# Design review: a minibinder for a Parcubacteria ASCH domain

The binder covered a surface built from a helix of the target, the loop after it, and neighbouring strands and loops near the start of the chain, where nonpolar side chains lay among many charged ones. The target was an ASCH domain-containing protein from the Parcubacteria group, and the binder was a 70-residue minibinder with two helices. All structures and binding outcomes here were computed, and none was measured.

Target sequence: MHKMNLQQQPFEQIRDGLKSIETRLNDEKRQSLKVGDEIEFCLNSDKSQRIDVKVLDLIKLASFEELLDTFSASDFGAKDKNDFLIRVRKIYTKEEEEKSGVLGIKIQVIP

Starting binder: NNNMTPAEKKRREKILKAERKELRGIVKRLERKLKKLKKGEERAEVEKERKETLDALDKVRNKLFQHLGL

Each trial was made on the current lead, the best design up to that point, and compared with it.

## Phe65Ile

The binder's Phe65, in its second helix, lay against the target's Arg24, Ile91 and Tyr92. Predicted binding for Phe65Ile was far weaker than for the starting design. Isoleucine still reached the target's Arg24 and Ile91 but missed Tyr92, and the binder's first helix lost its contacts with the target's Lys90. A shorter, branched side chain probably could not fill the space the ring had occupied.

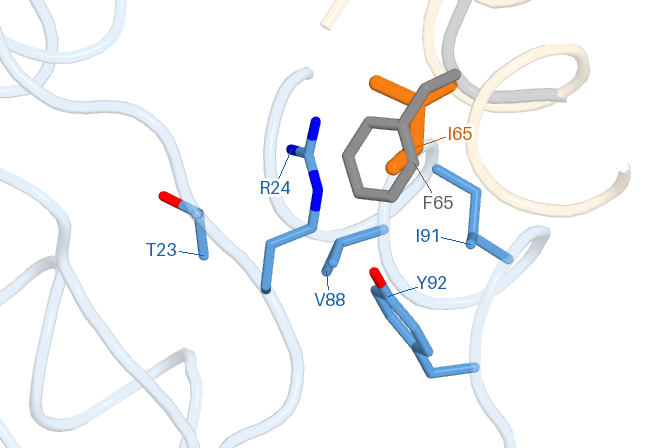
Phe65Ile near the target's Arg24, Ile91 and Tyr92, with the old side chain in gray, the new one in orange and target residues in blue. Each close-up shows one of several predicted models, with close polar atoms joined by dashes; the text follows the consensus of the predictions, so the two can differ.

## Arg61Leu, Leu64Asn and Phe65Met

These edits replaced binder residues that all touched the target's Ile91. Arg61 also hydrogen-bonded to that residue's backbone, touched Tyr92 and formed a salt bridge with Glu96. Against the current lead, the variant's computed binding was judged far worse. No reliable bound arrangement emerged. Stripping so much from one patch probably undid it, though no single edit could be blamed.

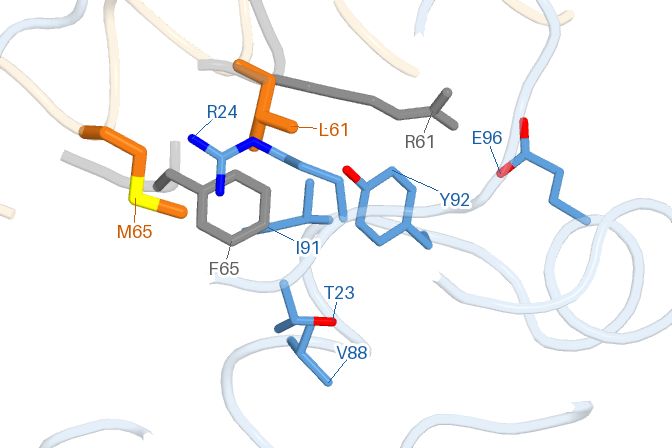
Phe65Met and Arg61Leu, overlaid on the earlier design's pose, near the target's Arg24, Ile91, Tyr92 and Glu96.

## Phe65Ala

This edit cut the binder's ring, which touched the target's Arg24, Ile91 and Tyr92, down to a methyl group. Recognition of the target was predicted to deteriorate sharply. The binder could not be placed with confidence. As with isoleucine, the likely cause was the loss of a broad nonpolar face.

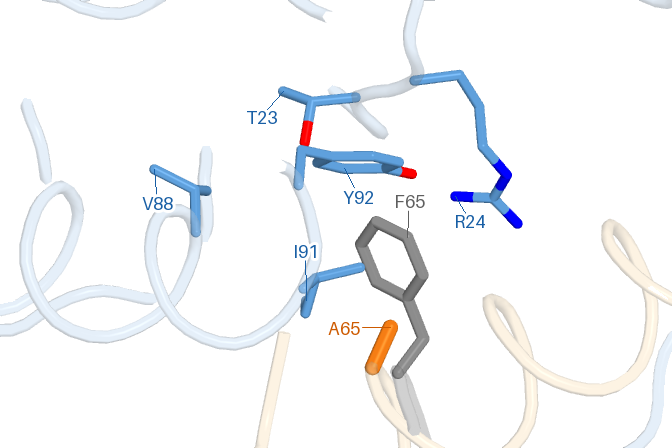
Phe65Ala near the target's Arg24, Val88, Ile91 and Tyr92.

## Glu13Tyr, Lys17Tyr and Phe65Glu

In the binder's first helix, Glu13 formed a salt bridge with the target's Lys90, and Lys17 rested against the same residue. Both became tyrosine, while the Phe65 ring beside the target's Ile91 became glutamate. The modelled variant seemed to bind much less strongly than the current lead. Its position on the target was uncertain. A charge in place of the ring was a plausible cause, but the tyrosines may also have contributed.

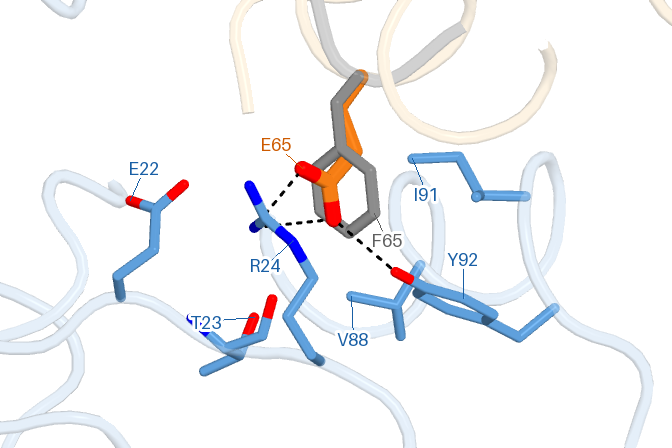
Phe65Glu near the target's Glu22, Arg24, Ile91 and Tyr92.

## Lys51Arg

The binder's Lys51, in the second helix, had no lasting contact with the target. Lys51Arg appeared neutral for predicted binding and was not kept. Arginine found no steady partner either, as might be expected of a like-for-like change away from the interface.

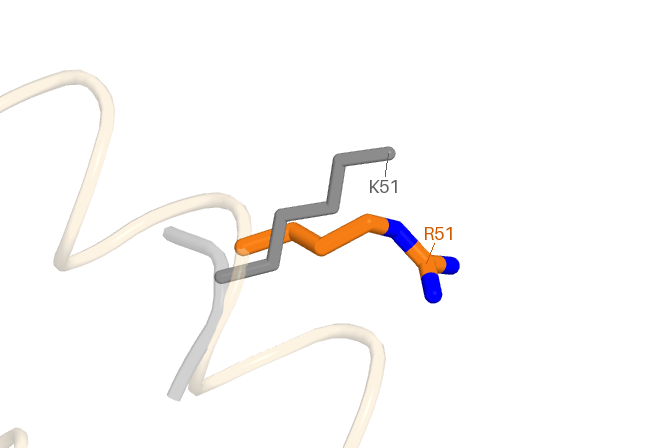
Lys51Arg, with no target residue close enough to be drawn.

## Glu13Asn

This edit changed only the binder's Glu13, the salt-bridge partner of the target's Lys90. Computed binding strength was far lower than for the current lead. Asparagine, shorter and uncharged, made no steady contact. New salt bridges to the target's Asp27 and Glu28 did not compensate, suggesting that the pairing with Lys90 helped seat the first helix.

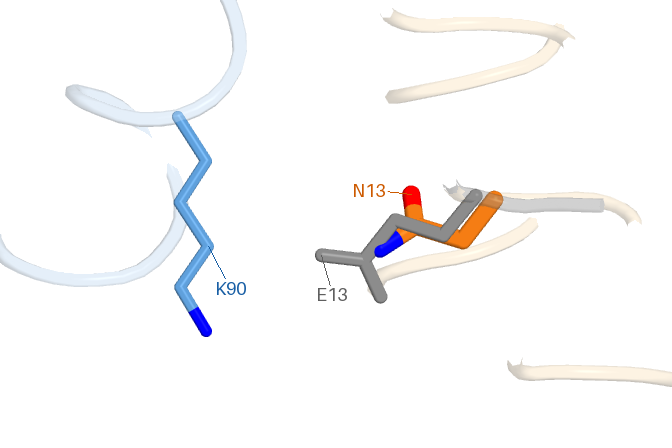
Glu13Asn near the target's Lys90.

## Asn62Glu

The binder's Asn62, in the second helix, only grazed the target's Arg24. When Asn62Glu was compared with the current lead, its predicted binding was better. Glutamate formed a salt bridge with that arginine, probably because it supplied both extra reach and the opposite charge. The edit was carried forward.

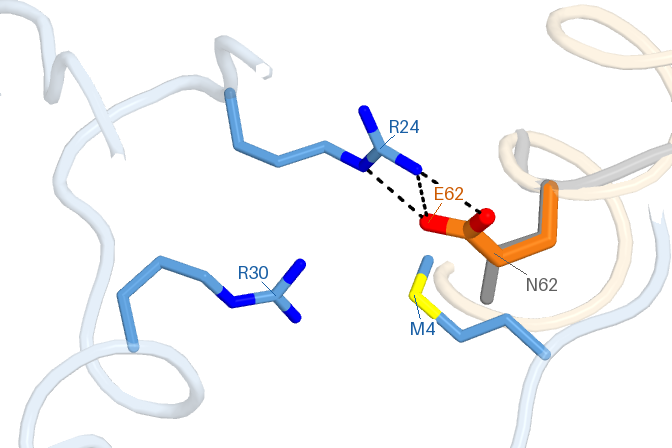
Asn62Glu near the target's Met4, Arg24 and Arg30.

## Glu13Gly, Asp58Pro and Phe65Ala

The binder's Glu13 paired with the target's Lys90, and Phe65 covered the target's Arg24, Ile91 and Tyr92. The binder's Asp58 touched the target's Lys29 and paired with Arg30, close to the like-charged Asp27. With all three replaced, recognition was expected to deteriorate greatly. Glycine lost Lys90, proline touched Asp27 and Lys29 without a salt bridge, and alanine missed Tyr92. Glycine and proline also tend to destabilize helices, so several causes were possible.

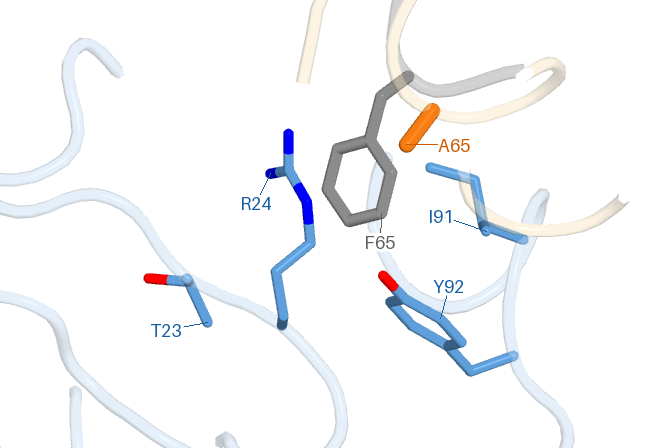
Phe65Ala near the target's Thr23, Arg24, Ile91 and Tyr92.

## Lys17Met

The binder's Lys17 leaned against the target's Lys90. In the model, the Lys17Met variant seemed to bind more strongly than the current lead. Methionine kept that contact, and the binder's Arg20 came to touch the target's Ile91, although a salt bridge to Lys29 and a backbone hydrogen bond to Arg87 disappeared. Methionine could probably lie along the hydrocarbon part of Lys90 without bringing two positive charges together. This variant became the current lead.

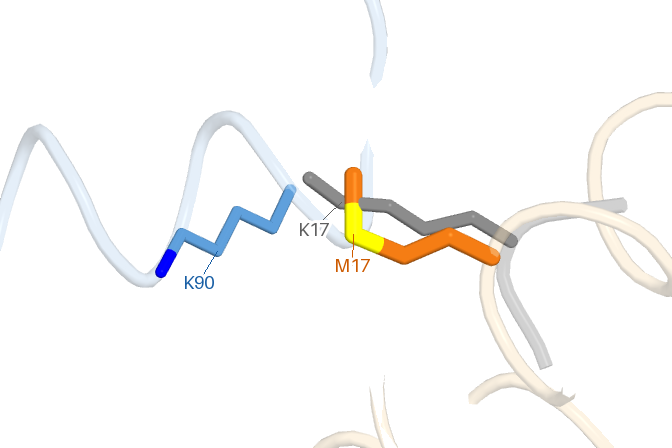
Lys17Met near the target's Lys90.

## Leu68Glu

The binder's Leu68, at the end of the second helix, nestled against the target's Lys90 and Ile91, and its backbone hydrogen-bonded to Arg87. Leu68Glu appeared to compromise predicted binding. Glutamate kept the hydrogen bond, touched Arg87 and gained a salt bridge to Lys90, but it lost Ile91. The binder's Leu70 also lost the target's Val88. Leucine's nonpolar fit was apparently worth more than the added charge pair.

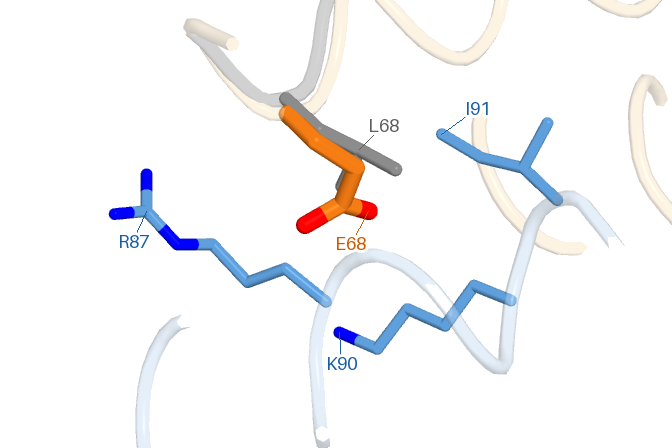
Leu68Glu near the target's Arg87, Lys90 and Ile91.

## Asn1Ser

The binder's first residue, Asn1, just brushed the target's Gln7. Predicted binding for Asn1Ser was level with the current lead, which stayed in place. Serine made the same marginal contact, so this end of the chain probably contributed little.

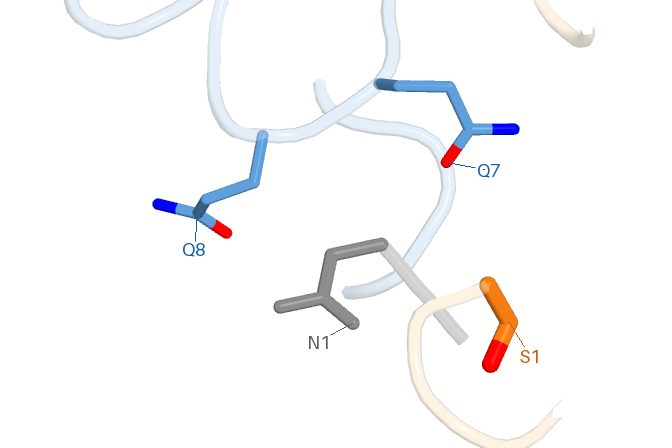
Asn1Ser near the target's Gln7 and Gln8.

## Gly69Asn

The binder's Gly69, in its C-terminal tail, had only glancing contact with the target's Pro10 and Arg87. The variant's computed binding was judged equivalent to that of the current lead, and the edit was dropped. Asparagine also skimmed the target's Gln7 and Gln9, apparently too lightly to matter.

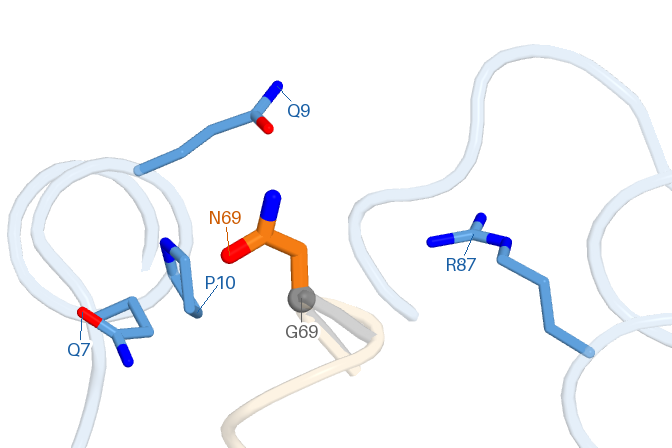
Gly69Asn near the target's Gln7, Gln9, Pro10 and Arg87.

## Leu68Ile

Here the binder's Leu68, beside the target's Lys90 and Ile91, was exchanged for its isomer. Recognition was predicted to deteriorate. Isoleucine kept the same partners and the backbone hydrogen bond to the target's Arg87, and also rested against that residue, so the contacts did not explain the loss. Together with the glutamate result, this suggested that leucine's particular shape, or its greater preference for helices, mattered here.

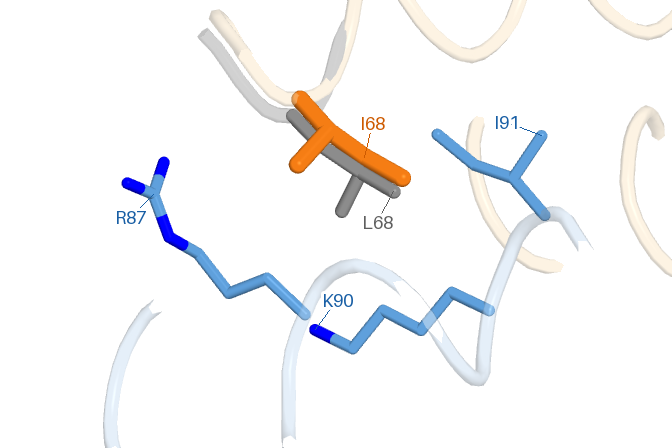
Leu68Ile near the target's Arg87, Lys90 and Ile91.

## Arg61His

The binder's Arg61 stretched across the target's Ile91 and Tyr92, hydrogen-bonding to the Ile91 backbone and pairing with Glu96. The Arg61His variant was modelled as binding less strongly than the current lead. Histidine still touched Ile91 and Tyr92 but made neither polar link, probably because it is shorter and mostly uncharged.

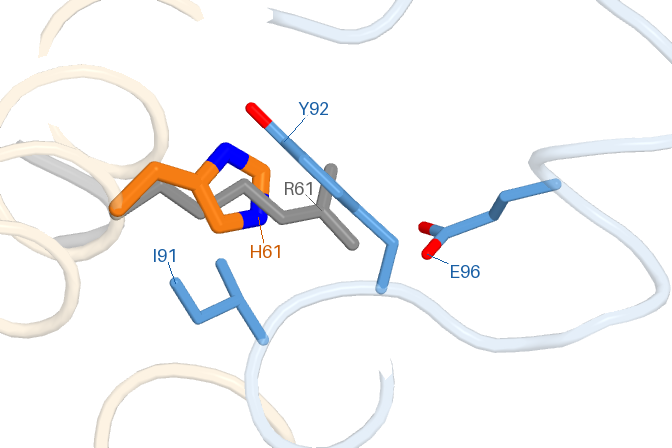
Arg61His near the target's Ile91, Tyr92 and Glu96.

## Asn1Thr

This edit replaced the binder's Asn1, which lay lightly against the target's Gln7. Asn1Thr appeared neutral in the prediction and was not adopted. Threonine had no persistent contact, again suggesting that the touch on Gln7 was dispensable.

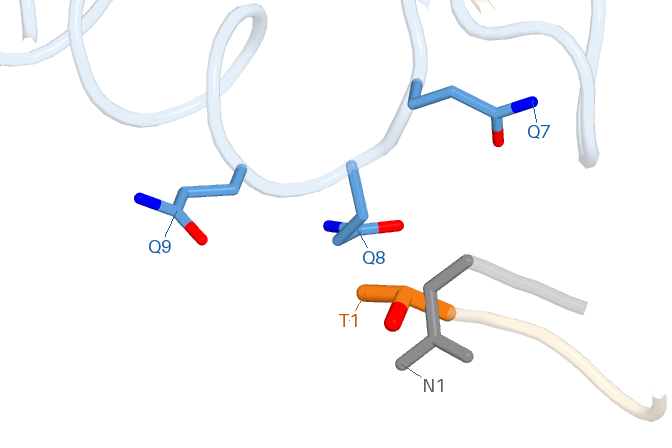
Asn1Thr near the target's Gln7, Gln8 and Gln9.

## Lys28Arg, Asp58Gln and Leu64Gln

The binder's Lys28 paired with the target's Glu95, its Asp58 with the target's Lys29 and Arg30, and its Leu64 sat against the target's Ile91. Predicted binding for the combination was far below that of the current lead. Arginine preserved the Glu95 pairing. Gln58 traded its salt bridges for a hydrogen bond to the target's Asp27, while Gln64 stayed on Ile91 and hydrogen-bonded to the Lys90 backbone. The binder's Arg61 lost its hydrogen bond to Ile91. The missing charge and the polar group beside Ile91 were both plausible causes, and the trial could not separate them.

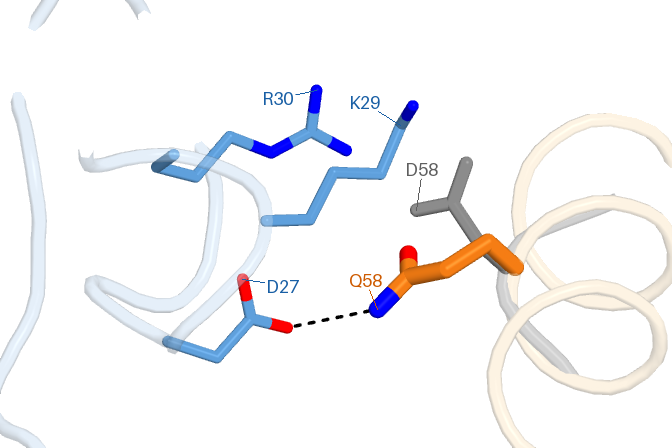
Asp58Gln near the target's Asp27, Lys29 and Arg30.

## Arg20Ala, Gln66Leu and Leu70Met

The binder's Arg20 hydrogen-bonded to the backbone of the target's Lys90 and touched Ile91. Its Gln66 met the target's Asn5 and hydrogen-bonded to Asn44, while its Leu70 lay against the target's Phe84, Arg87 and Val88. Compared with the current lead, the variant's computed binding was judged better.

Alanine made no steady contact, and methionine kept leucine's partners. Leu66 spread across the target's Asn5, Leu6, Gln7 and Asn44, with a backbone hydrogen bond to Gln7. The binder's Arg24 lost its salt bridges to the target's Glu95 and Glu96. The new contacts at position 66 may have helped, but no edit was tested alone. All three were carried forward.

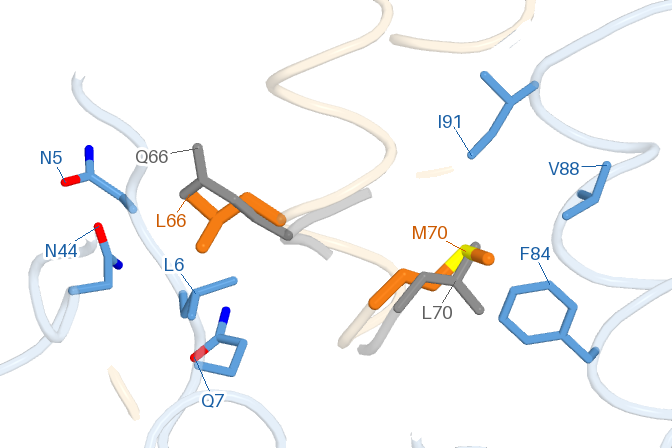
Leu70Met and Gln66Leu near the target's Asn5, Leu6, Gln7, Asn44, Phe84 and Val88.

## Leu66Val

This edit shortened the binder's Leu66, which touched the target's Asn5, Leu6, Gln7 and Asn44. Recognition was predicted to continue essentially unaltered, and leucine was retained. Valine stayed against Asn5 and Asn44 and kept the backbone hydrogen bond to Gln7, to which the binder's His67 added its own. Leucine's extra reach therefore seemed unnecessary.

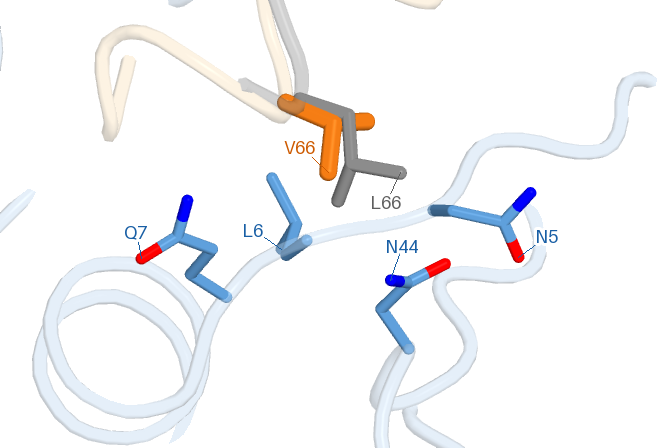
Leu66Val near the target's Asn5, Leu6, Gln7 and Asn44.

## The final design

The best design carried Lys17Met, Arg20Ala, Asn62Glu, Gln66Leu and Leu70Met. Its predicted binding was far better than that of the starting design, and its interface was modelled with confidence.

Final binder: NNNMTPAEKKRREKILMAEAKELRGIVKRLERKLKKLKKGEERAEVEKERKETLDALDKVREKLFLHLGM

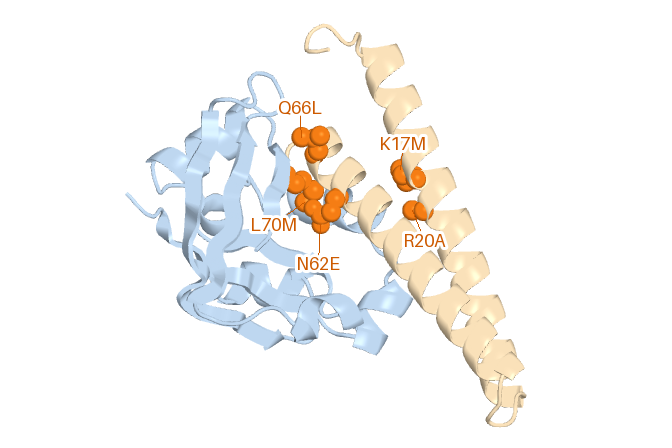
The whole final complex, with the target in pale blue, the binder in pale orange and the side chains that differ from the start as orange spheres.

## What this target wants

The predictions favored a well-fitted nonpolar cover over the target's Ile91 and Tyr92. Phenylalanine at binder position 65 was central, and every variant lacking it fared far worse. Leucine was preferred at 68. Leu64 also covered this patch, although it was changed only in combinations.

Around that core, the predictions favored long charged side chains on the binder: Glu13 for the target's Lys90, Glu62 for its Arg24, and Arg61 for its Glu96 and Ile91 backbone. Methionine at 17 suited the flank of Lys90 better than lysine did. Asp58, facing the target's Lys29 and Arg30, looked worth keeping, on evidence from combined edits only.

At the edge, binder position 66 accepted leucine or valine, and the best design placed Met70 against the target's Phe84 and Val88. The substitutions tried at 1, 51 and 69 made little difference. The predictions argued against shrinking the ring at 65, replacing Glu13 or Arg61 with shorter neutral residues, and giving up nonpolar contact with the target's Ile91 to gain a salt bridge.